# Reading a nanobody interface on Nwi_0075

The target is the UPF0434 protein Nwi_0075: MTPPHSDRPEDTADPKLLEILVCPVTKGPLELDGARRELISRSAKLAYPIRDGIPIMLPEEARKIE

The starting binder is a nanobody (VHH): EVQLVESGGGLVQPGRSLTLSCAASGFTVSDFLMTWYRQAPGKQRELVAFIYETRSDSADSVKGRFTISRDNAKNSIYLQMNSLRPEDTALYYCAAIPVGYDKKVKNGVYWGQGTQVTVSS

Structure prediction before any mutation:
């Protein structure tokens, strides 16, 4: 399986996707952390990774905060 | 087994229309953030359109010309492309981005292999 080449300097997901996504655990809002390439759910204490501009909205893949 | 199969690409003249299809198996399209991306040679991949739950939209570069839709009975999504221009020439991919629990998706995204659209005089 070979996905399209996606290692460009744009490290964030497309803004239109960010506007419609909510935390899948709490349905709460997400905050973009561009420096870490993550979408932060403060309510769930989870940081969802963004890989190659694609948000990985899987709680099992998320970094636990605090 | 998860599979995404795109079809409908081809060579067309500027100003014409095409409809791309993406048939999914192994998952239910209404449960995923379904997207169309495109990539021309030497360029970055770009989002074209998306649909998730009741919300859908297209990228600004194609807004008013391209429309995404979903047919849950056929477990498929479509991209209606109108008023095609040479700069729309690219390999078009559908992708399924899982959201939530129980998706058992390695690497976080399912991709199709793509269908080529070429817009040329």
């Amino acid at each position: 399986m070979t996905p399209p080449h996606s290692d460009r300097p744009e490290d964030t997901a497309d803004p239109k996707l960010l506007e419609i996504l909510v935390c899948p655990v709490t349905k709460g809002p997400l905050e973009l952390d561009g420096a870490r390439r993550e979408l932060i759910s403060r309510s769930a204490k989870l940081a969802y990774p963004i890989r190659d501009g694609i948000p990985i909205m899987l709680p099992e893949e998320a970094r636990k905060i605090e | 087994e998860v599979q995404l199969v795109e079809s409908g690409g081809g060579l067309v003249q500027p100003g014409r229309s095409l409809t791309l299809s993406c048939a999914a198996s192994g998952f239910t399209v209404s449960d995923f953030l379904m997207t169309w991306y495109r990539q021309a040679p030497g360029k970055q991949r770009e989002l074209v359109a998306f649909i998730y739950e009741t919300r859908s939209d297209s990228a600004d570069s194609v807004k008013g010309r391209f429309t995404i839709s979903r047919d849950n009975a056929k477990n498929s999504i479509y991209l209606q492309m109108n008023s095609l221009r040479p700069e729309d020439t690219a390999l078009y991919y559908c992708a399924a981005i899982p959201v939530g629990y129980d998706k058992k998706v390695k690497n976080g995204v399912y991709w199709g292999q793509g269908t080529q659209v070429t817009v040329s005089s």

The site includes a target helix bearing K16, L17 and I20, and loops bearing P24, V25, I54, M57 and L58. The binder meets the helix with CDR1 and CDR2 and the loops with CDR3, while its framework touches both. Numbering is sequential along each chain, rather than by an antibody scheme.

All structures and outcomes here are computed, not measured. Each mutant is built on the running best and compared with it, and its mutations carry forward only if it ranks higher.

## I97Q and Y101D

In CDR3, I97 rests against target I54, and Y101 against target V25 and P59. What happens when they become glutamine and aspartate?

Prediction: The mutant ranks lower, and no reliable bound arrangement emerges. Polar replacements probably suit these nonpolar partners poorly, though neither mutation is tested alone.

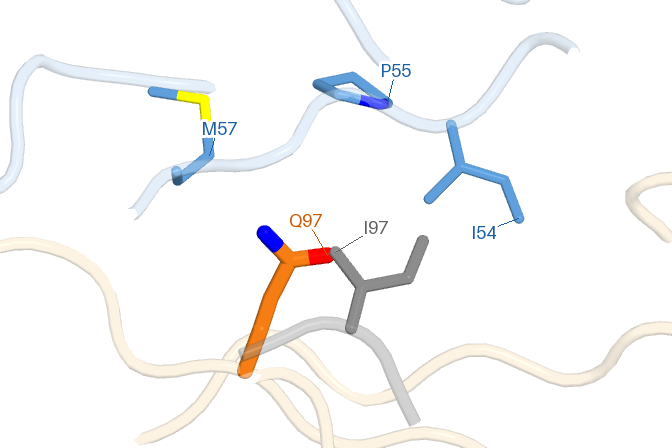
I97Q is shown near target I54, P55 and M57, with the old side chain gray, the new one orange and target residues blue. These views use one predicted model apiece and draw its polar contacts as dashes; the text follows the consensus of the predictions, so the two can differ.

## G100D

CDR3's G100 has no side chain and forms a backbone hydrogen bond with target M57. How does aspartate fare here?

Prediction: Predicted binding is improved, and G100D joins the running best. The binder shifts, and D100 forms a salt bridge with target K27. Binder Y101 gains a backbone hydrogen bond with target P24, while hydrogen bonds to target M57, D52 and I20 disappear. The new charge pair and repositioned loop plausibly outweigh those losses.

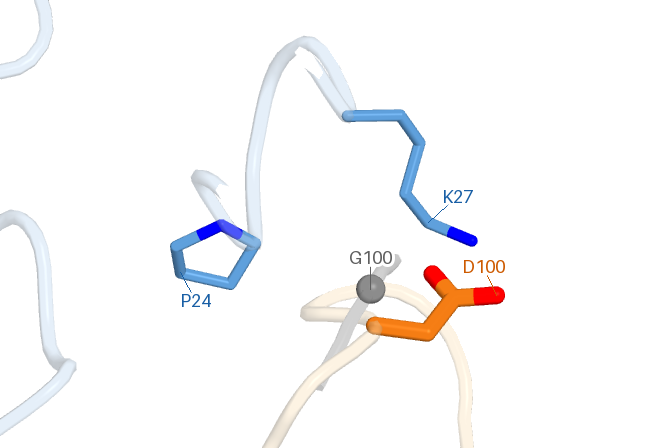
G100D is shown near target P24 and K27, with the old binder overlaid on the new pose.

## R55Y and Y101L

R55 in CDR2 lies against target I20. Binder Y101 contacts target P24 and P59 and hydrogen-bonds to E60. What follows from tyrosine at 55 and leucine at 101?

Prediction: The predicted effect is negative, and the binder's placement becomes uncertain. Leucine lacks tyrosine's ring and hydroxyl, a possible cause, but R55Y may also contribute.

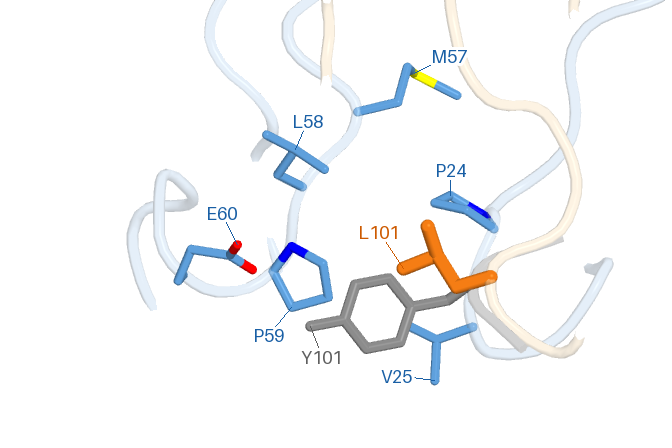
Y101L is shown with target residues including P24, V25, P59 and E60.

## T35L and F50W

T35 in CDR1 grazes target L17, while F50 in CDR2 covers target K16, L17 and I20. What does enlarging both do?

Prediction: Predicted affinity is much lower, with no dependable pose. The combined bulk may leave too little room for the target helix.

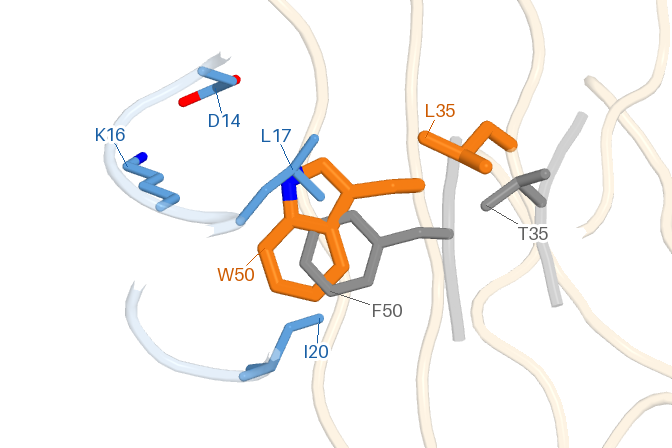
F50W and T35L are shown beside target D14, K16, L17 and I20.

## A59V

A59 in CDR2 makes no consistent contact with the target. How does the larger valine compare?

Prediction: The calculation disfavors it. V59 brushes target D14 and K16, and binder D100 loses its packing against target K27. A nonpolar group probably has little to offer two charged neighbors.

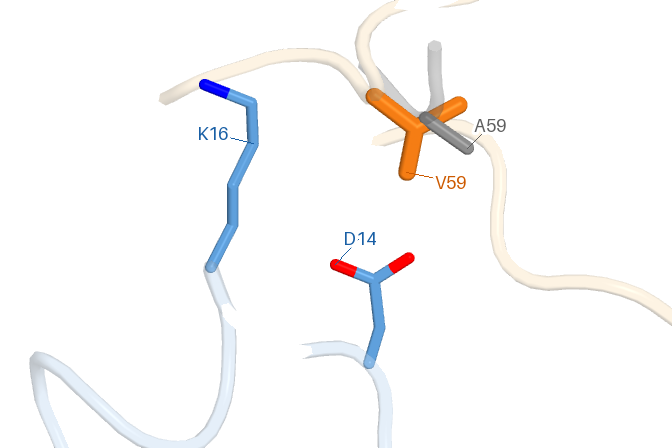
A59V is shown beside target D14 and K16.

## K104S and N107E

Neither K104 nor N107 in CDR3 touches the target consistently. What comes of removing one positive charge and adding a negative one?

Prediction: The mutant ranks higher, so both mutations carry forward. S104 still has no regular partner, and E107 only skims target L58. Binder V105 now settles against that leucine, while binder L33 and D100 lose some packing. A change in loop shape or charge may help, but the contacts give no clear explanation.

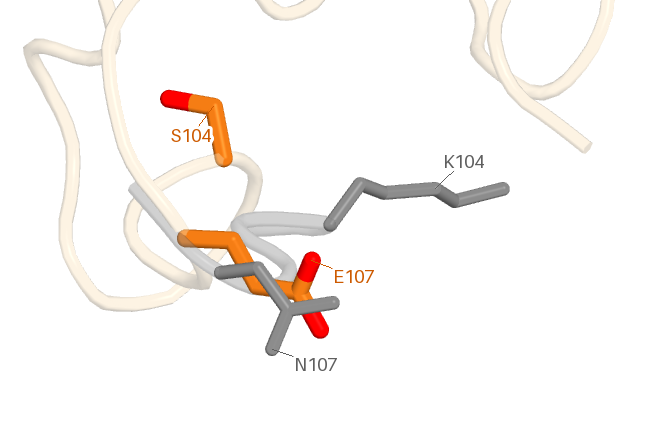
K104S and N107E are shown, with no target residue near enough to draw.

## F50E and E107R

Binder F50 sits on target K16, L17 and I20, and binder E107 lightly touches target L58. What if the ring becomes an acid and the charge at 107 is reversed?

Prediction: Predicted binding is sharply reduced, and the binder cannot be placed with confidence. Glutamate could in principle pair with target K16, but it is probably a poor cover for L17 and I20. The charge reversal may add to the cost.

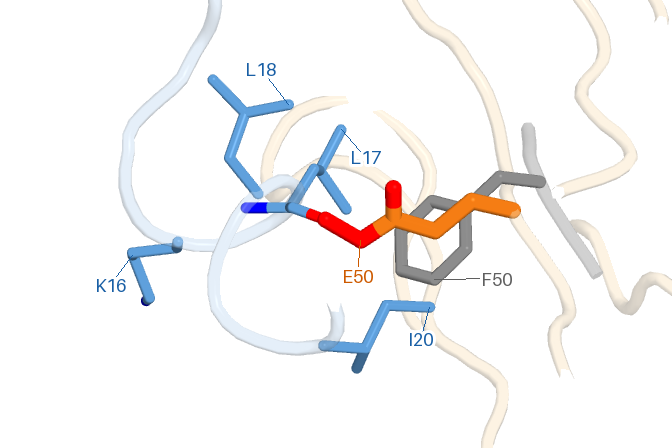
F50E is shown with target K16, L17, L18 and I20.

## Y52L and V99T

Y52 in CDR2 grazes target I20, and V99 in CDR3 lightly contacts target L21, V22, P24 and M57. How do leucine and threonine compare?

Prediction: Predicted affinity is lower. L52 fits more closely against target I20, but T99 loses touch with target M57. Threonine resembles valine in shape, yet its hydroxyl may be unwelcome among nonpolar neighbors.

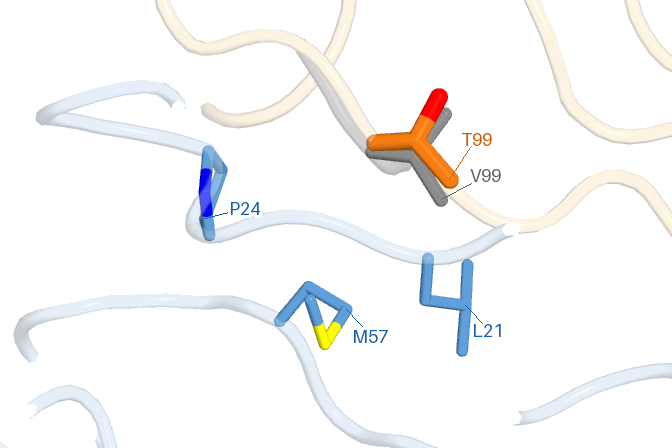
V99T is shown with target L21, P24 and M57.

## V99T and D100R

Binder V99 borders that same nonpolar patch, and D100 forms the salt bridge with target K27. What results from threonine at 99 and arginine at 100?

Prediction: The mutant ranks far lower. T99 keeps only a faint contact with target P24, and R100 grazes target P24 and K27. The salt bridge is gone, as are hydrogen bonds to target G53 and K16. Replacing attraction with repulsion near K27 is a likely contributor.

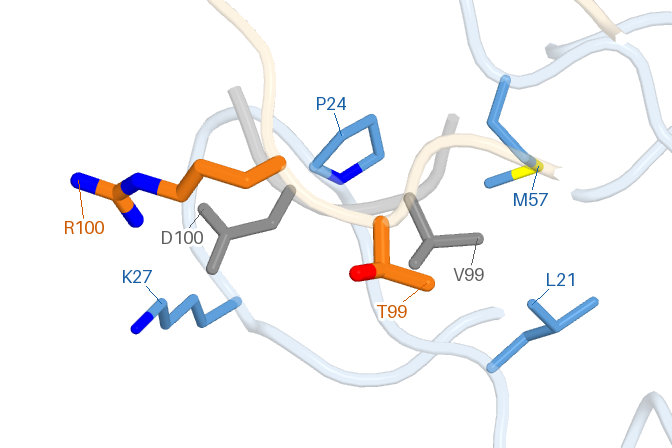
V99T and D100R are shown with target L21, P24, K27 and M57.

## R55L and S58D

In CDR2, R55 now only brushes target I20, and the backbone of S58 hydrogen-bonds to target K16. What do leucine and aspartate bring?

Prediction: The pair is disfavored by the calculation. L55 nestles against target I20, while D58 keeps the backbone bond without gaining a salt bridge. Binder V105 loses its packing on target L58, but the local contacts do not explain the decline.

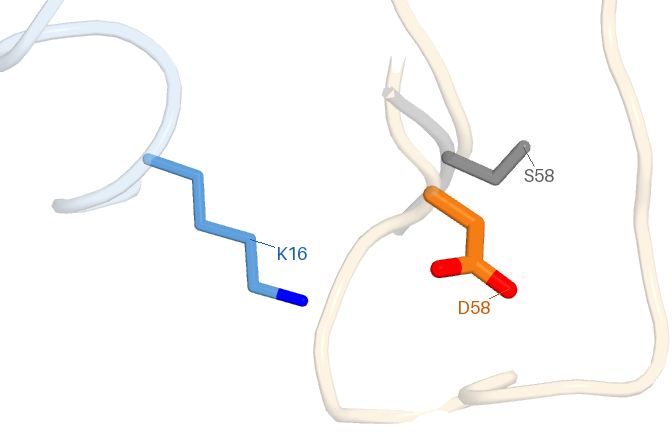
S58D is shown beside target K16.

## Y52I and S58W

Binder Y52 skims target I20, and binder S58 has its backbone bond to target K16. How does the design respond to isoleucine and tryptophan?

Prediction: The predicted effect is strongly negative. I52 still just reaches target I20, and W58 grazes target K16 without the hydrogen bond. Binder V105 again loses its packing on target L58. The bulky tryptophan may distort CDR2, although its effect cannot be separated from that of Y52I.

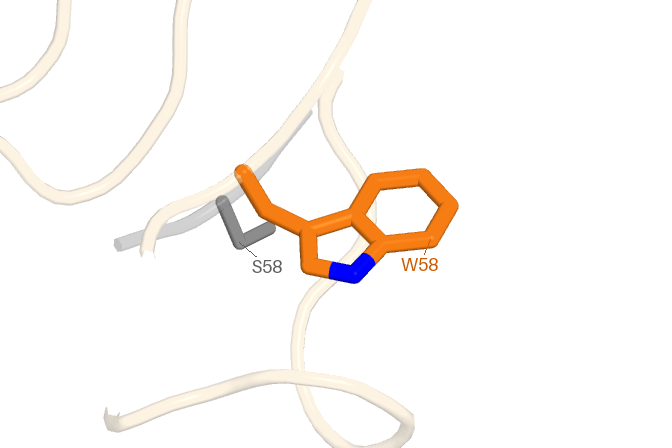
S58W is shown, with no target residue near enough to draw.

## P98V and V105Y

In CDR3, P98 and V105 both lean on target L58, and V105 also meets target P24. What happens with valine at 98 and tyrosine at 105?

Prediction: Predicted affinity is higher, making this the running best. V98 only brushes target M57 and L58, and Y105 grazes the latter. Elsewhere, binder L33 gains packing on target I20 and binder R45 hydrogen-bonds to the target D52 backbone, while bonds to target G53 and K16 disappear. With lighter contacts at both mutated positions, the benefit may be indirect, perhaps through a resettled loop.

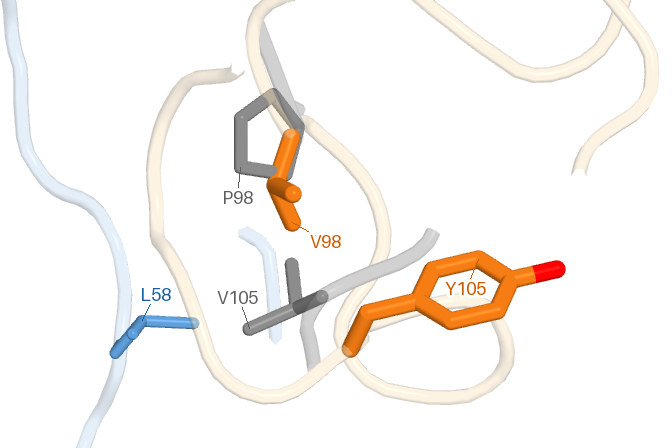
V105Y and P98V are shown near target L58, with the old binder overlaid on the new pose.

## V98T

Binder V98 makes glancing contact with target M57 and L58. What does exchanging one methyl group for a hydroxyl do?

Prediction: The calculation favors it, and T98 is kept. It sits against target L58, as binder Y101 now does too. Y101 also gains a hydrogen bond to target E60, and framework Q44 meets target E10. Threonine may help position the loop for these contacts.

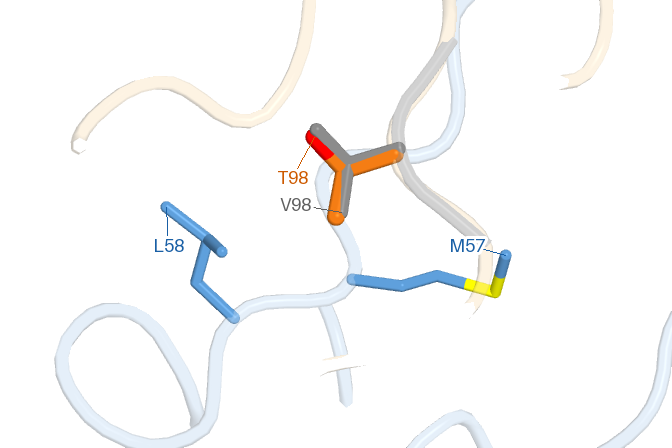
V98T is shown with target M57 and L58.

## V99T and D100V

Binder V99 now rests on target M57, and binder D100 still pairs with target K27. How do threonine at 99 and valine at 100 fare?

Prediction: Predicted binding is reduced. T99 retains its contact, but V100 merely grazes target P24. The salt bridge vanishes, along with binder Y101's hydrogen bonds to target P24 and E60. This suggests that the aspartate also steadies its neighbor, though V99T may share responsibility.

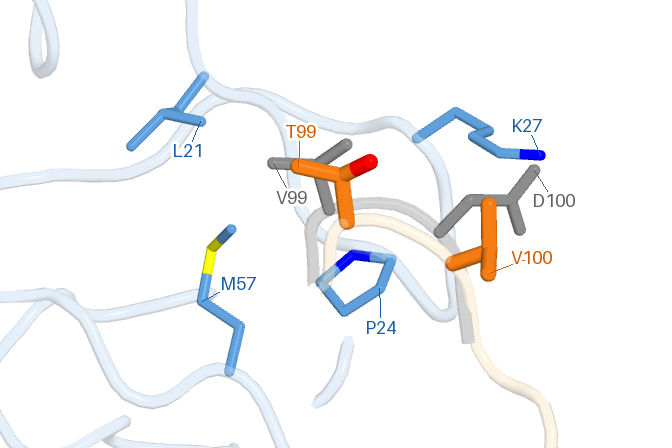
V99T and D100V are shown with target L21, P24, K27 and M57.

## L33I and S58Q

L33 in CDR1 lies against target L17, while binder S58 now lightly touches target K16. What is the effect of isoleucine and glutamine?

Prediction: This mutant ranks lower. I33 reaches both target L17 and I20, and Q58 remains a glancing contact. However, binder L47 loses packing on target L17, and binder Y101 on target V25 and L58. Branching closer to the backbone at 33 may disturb the wider fit.

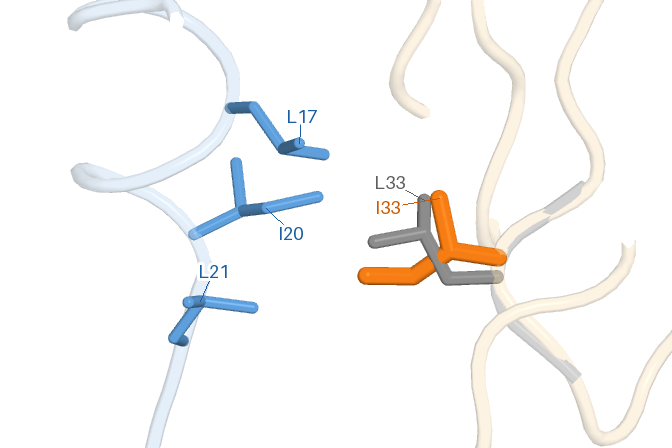
L33I is shown with target L17, I20 and L21.

## L33V

Binder L33's partner is again target L17. What happens when the only mutation shortens it to valine?

Prediction: The predicted effect is negative. V33 contacts target I20 instead of L17. Despite some gains in CDR2, the binder loses contacts from Q44, R45 and Y101 to target E10, D52 and L58, respectively. Leucine's shape seems to seat the binder better than either beta-branched replacement.

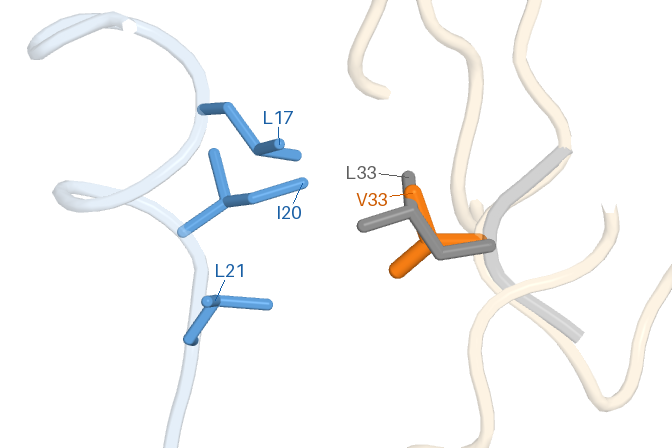
L33V is shown with target L17, I20 and L21.

## T98R

Binder T98 sits against target L58. How does a long, positively charged arginine compare?

Prediction: It is strongly disfavored by the calculation. R98 still meets target L58, but binder V99, Y101 and Q44 lose packing on target M57, P24 and E10, respectively. Proline, valine and threonine are all compact, so arginine's size or charge may displace the loop.

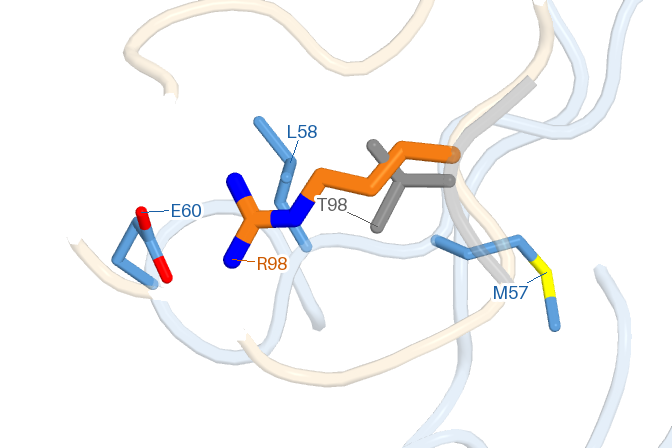
T98R is shown with target M57, L58 and E60.

## The resulting design

The overall best is the V98T mutant, which ranks far above the start and has a confidently predicted interface. Relative to the start, it carries P98T, G100D, K104S, V105Y and N107E.

Its sequence is: EVQLVESGGGLVQPGRSLTLSCAASGFTVSDFLMTWYRQAPGKQRELVAFIYETRSDSADSVKGRFTISRDNAKNSIYLQMNSLRPEDTALYYCAAITVDYDKSYKEGVYWGQGTQVTVSS

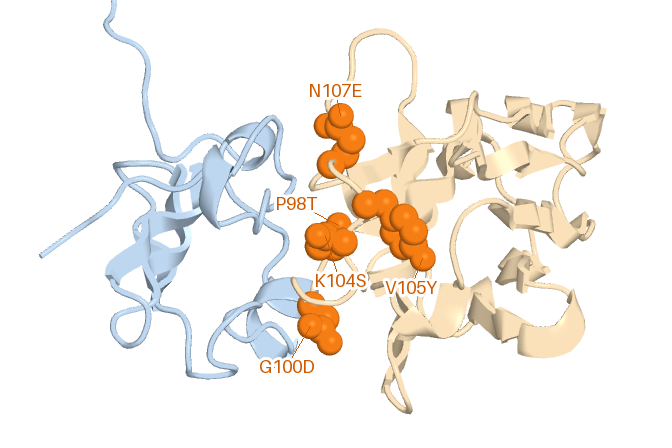
The final complex is shown with the target pale blue, the binder pale orange and the side chains that differ from the start as orange spheres.

## What this target wants from a binder

On the target helix, the predictions favor nonpolar cover of the existing size and shape: binder L33 on target L17, and binder F50 across target K16, L17 and I20. Binder D57 and D60 form salt bridges with target K16, while binder Y37, I97, V109 and W111 surround target I54. Of these last six binder positions, only 97 is mutated here.

In CDR3, the predictions favor a compact threonine at 98 against target L58 and an aspartate at 100 opposite target K27, each supported by a single mutation. Paired mutations suggest keeping nonpolar V99 by target M57, and Y101 with its broad packing and hydrogen bond to target E60. Binder S104, Y105 and E107 are favored only as parts of pairs.

The calculation argues against shortening 33, putting valine at 59 or placing arginine at 98. With less certainty about individual causes, it also disfavors losing the acid at 100, adding polarity at 97 or 99, putting charge or extra bulk at 50, and replacing the small serine at 58.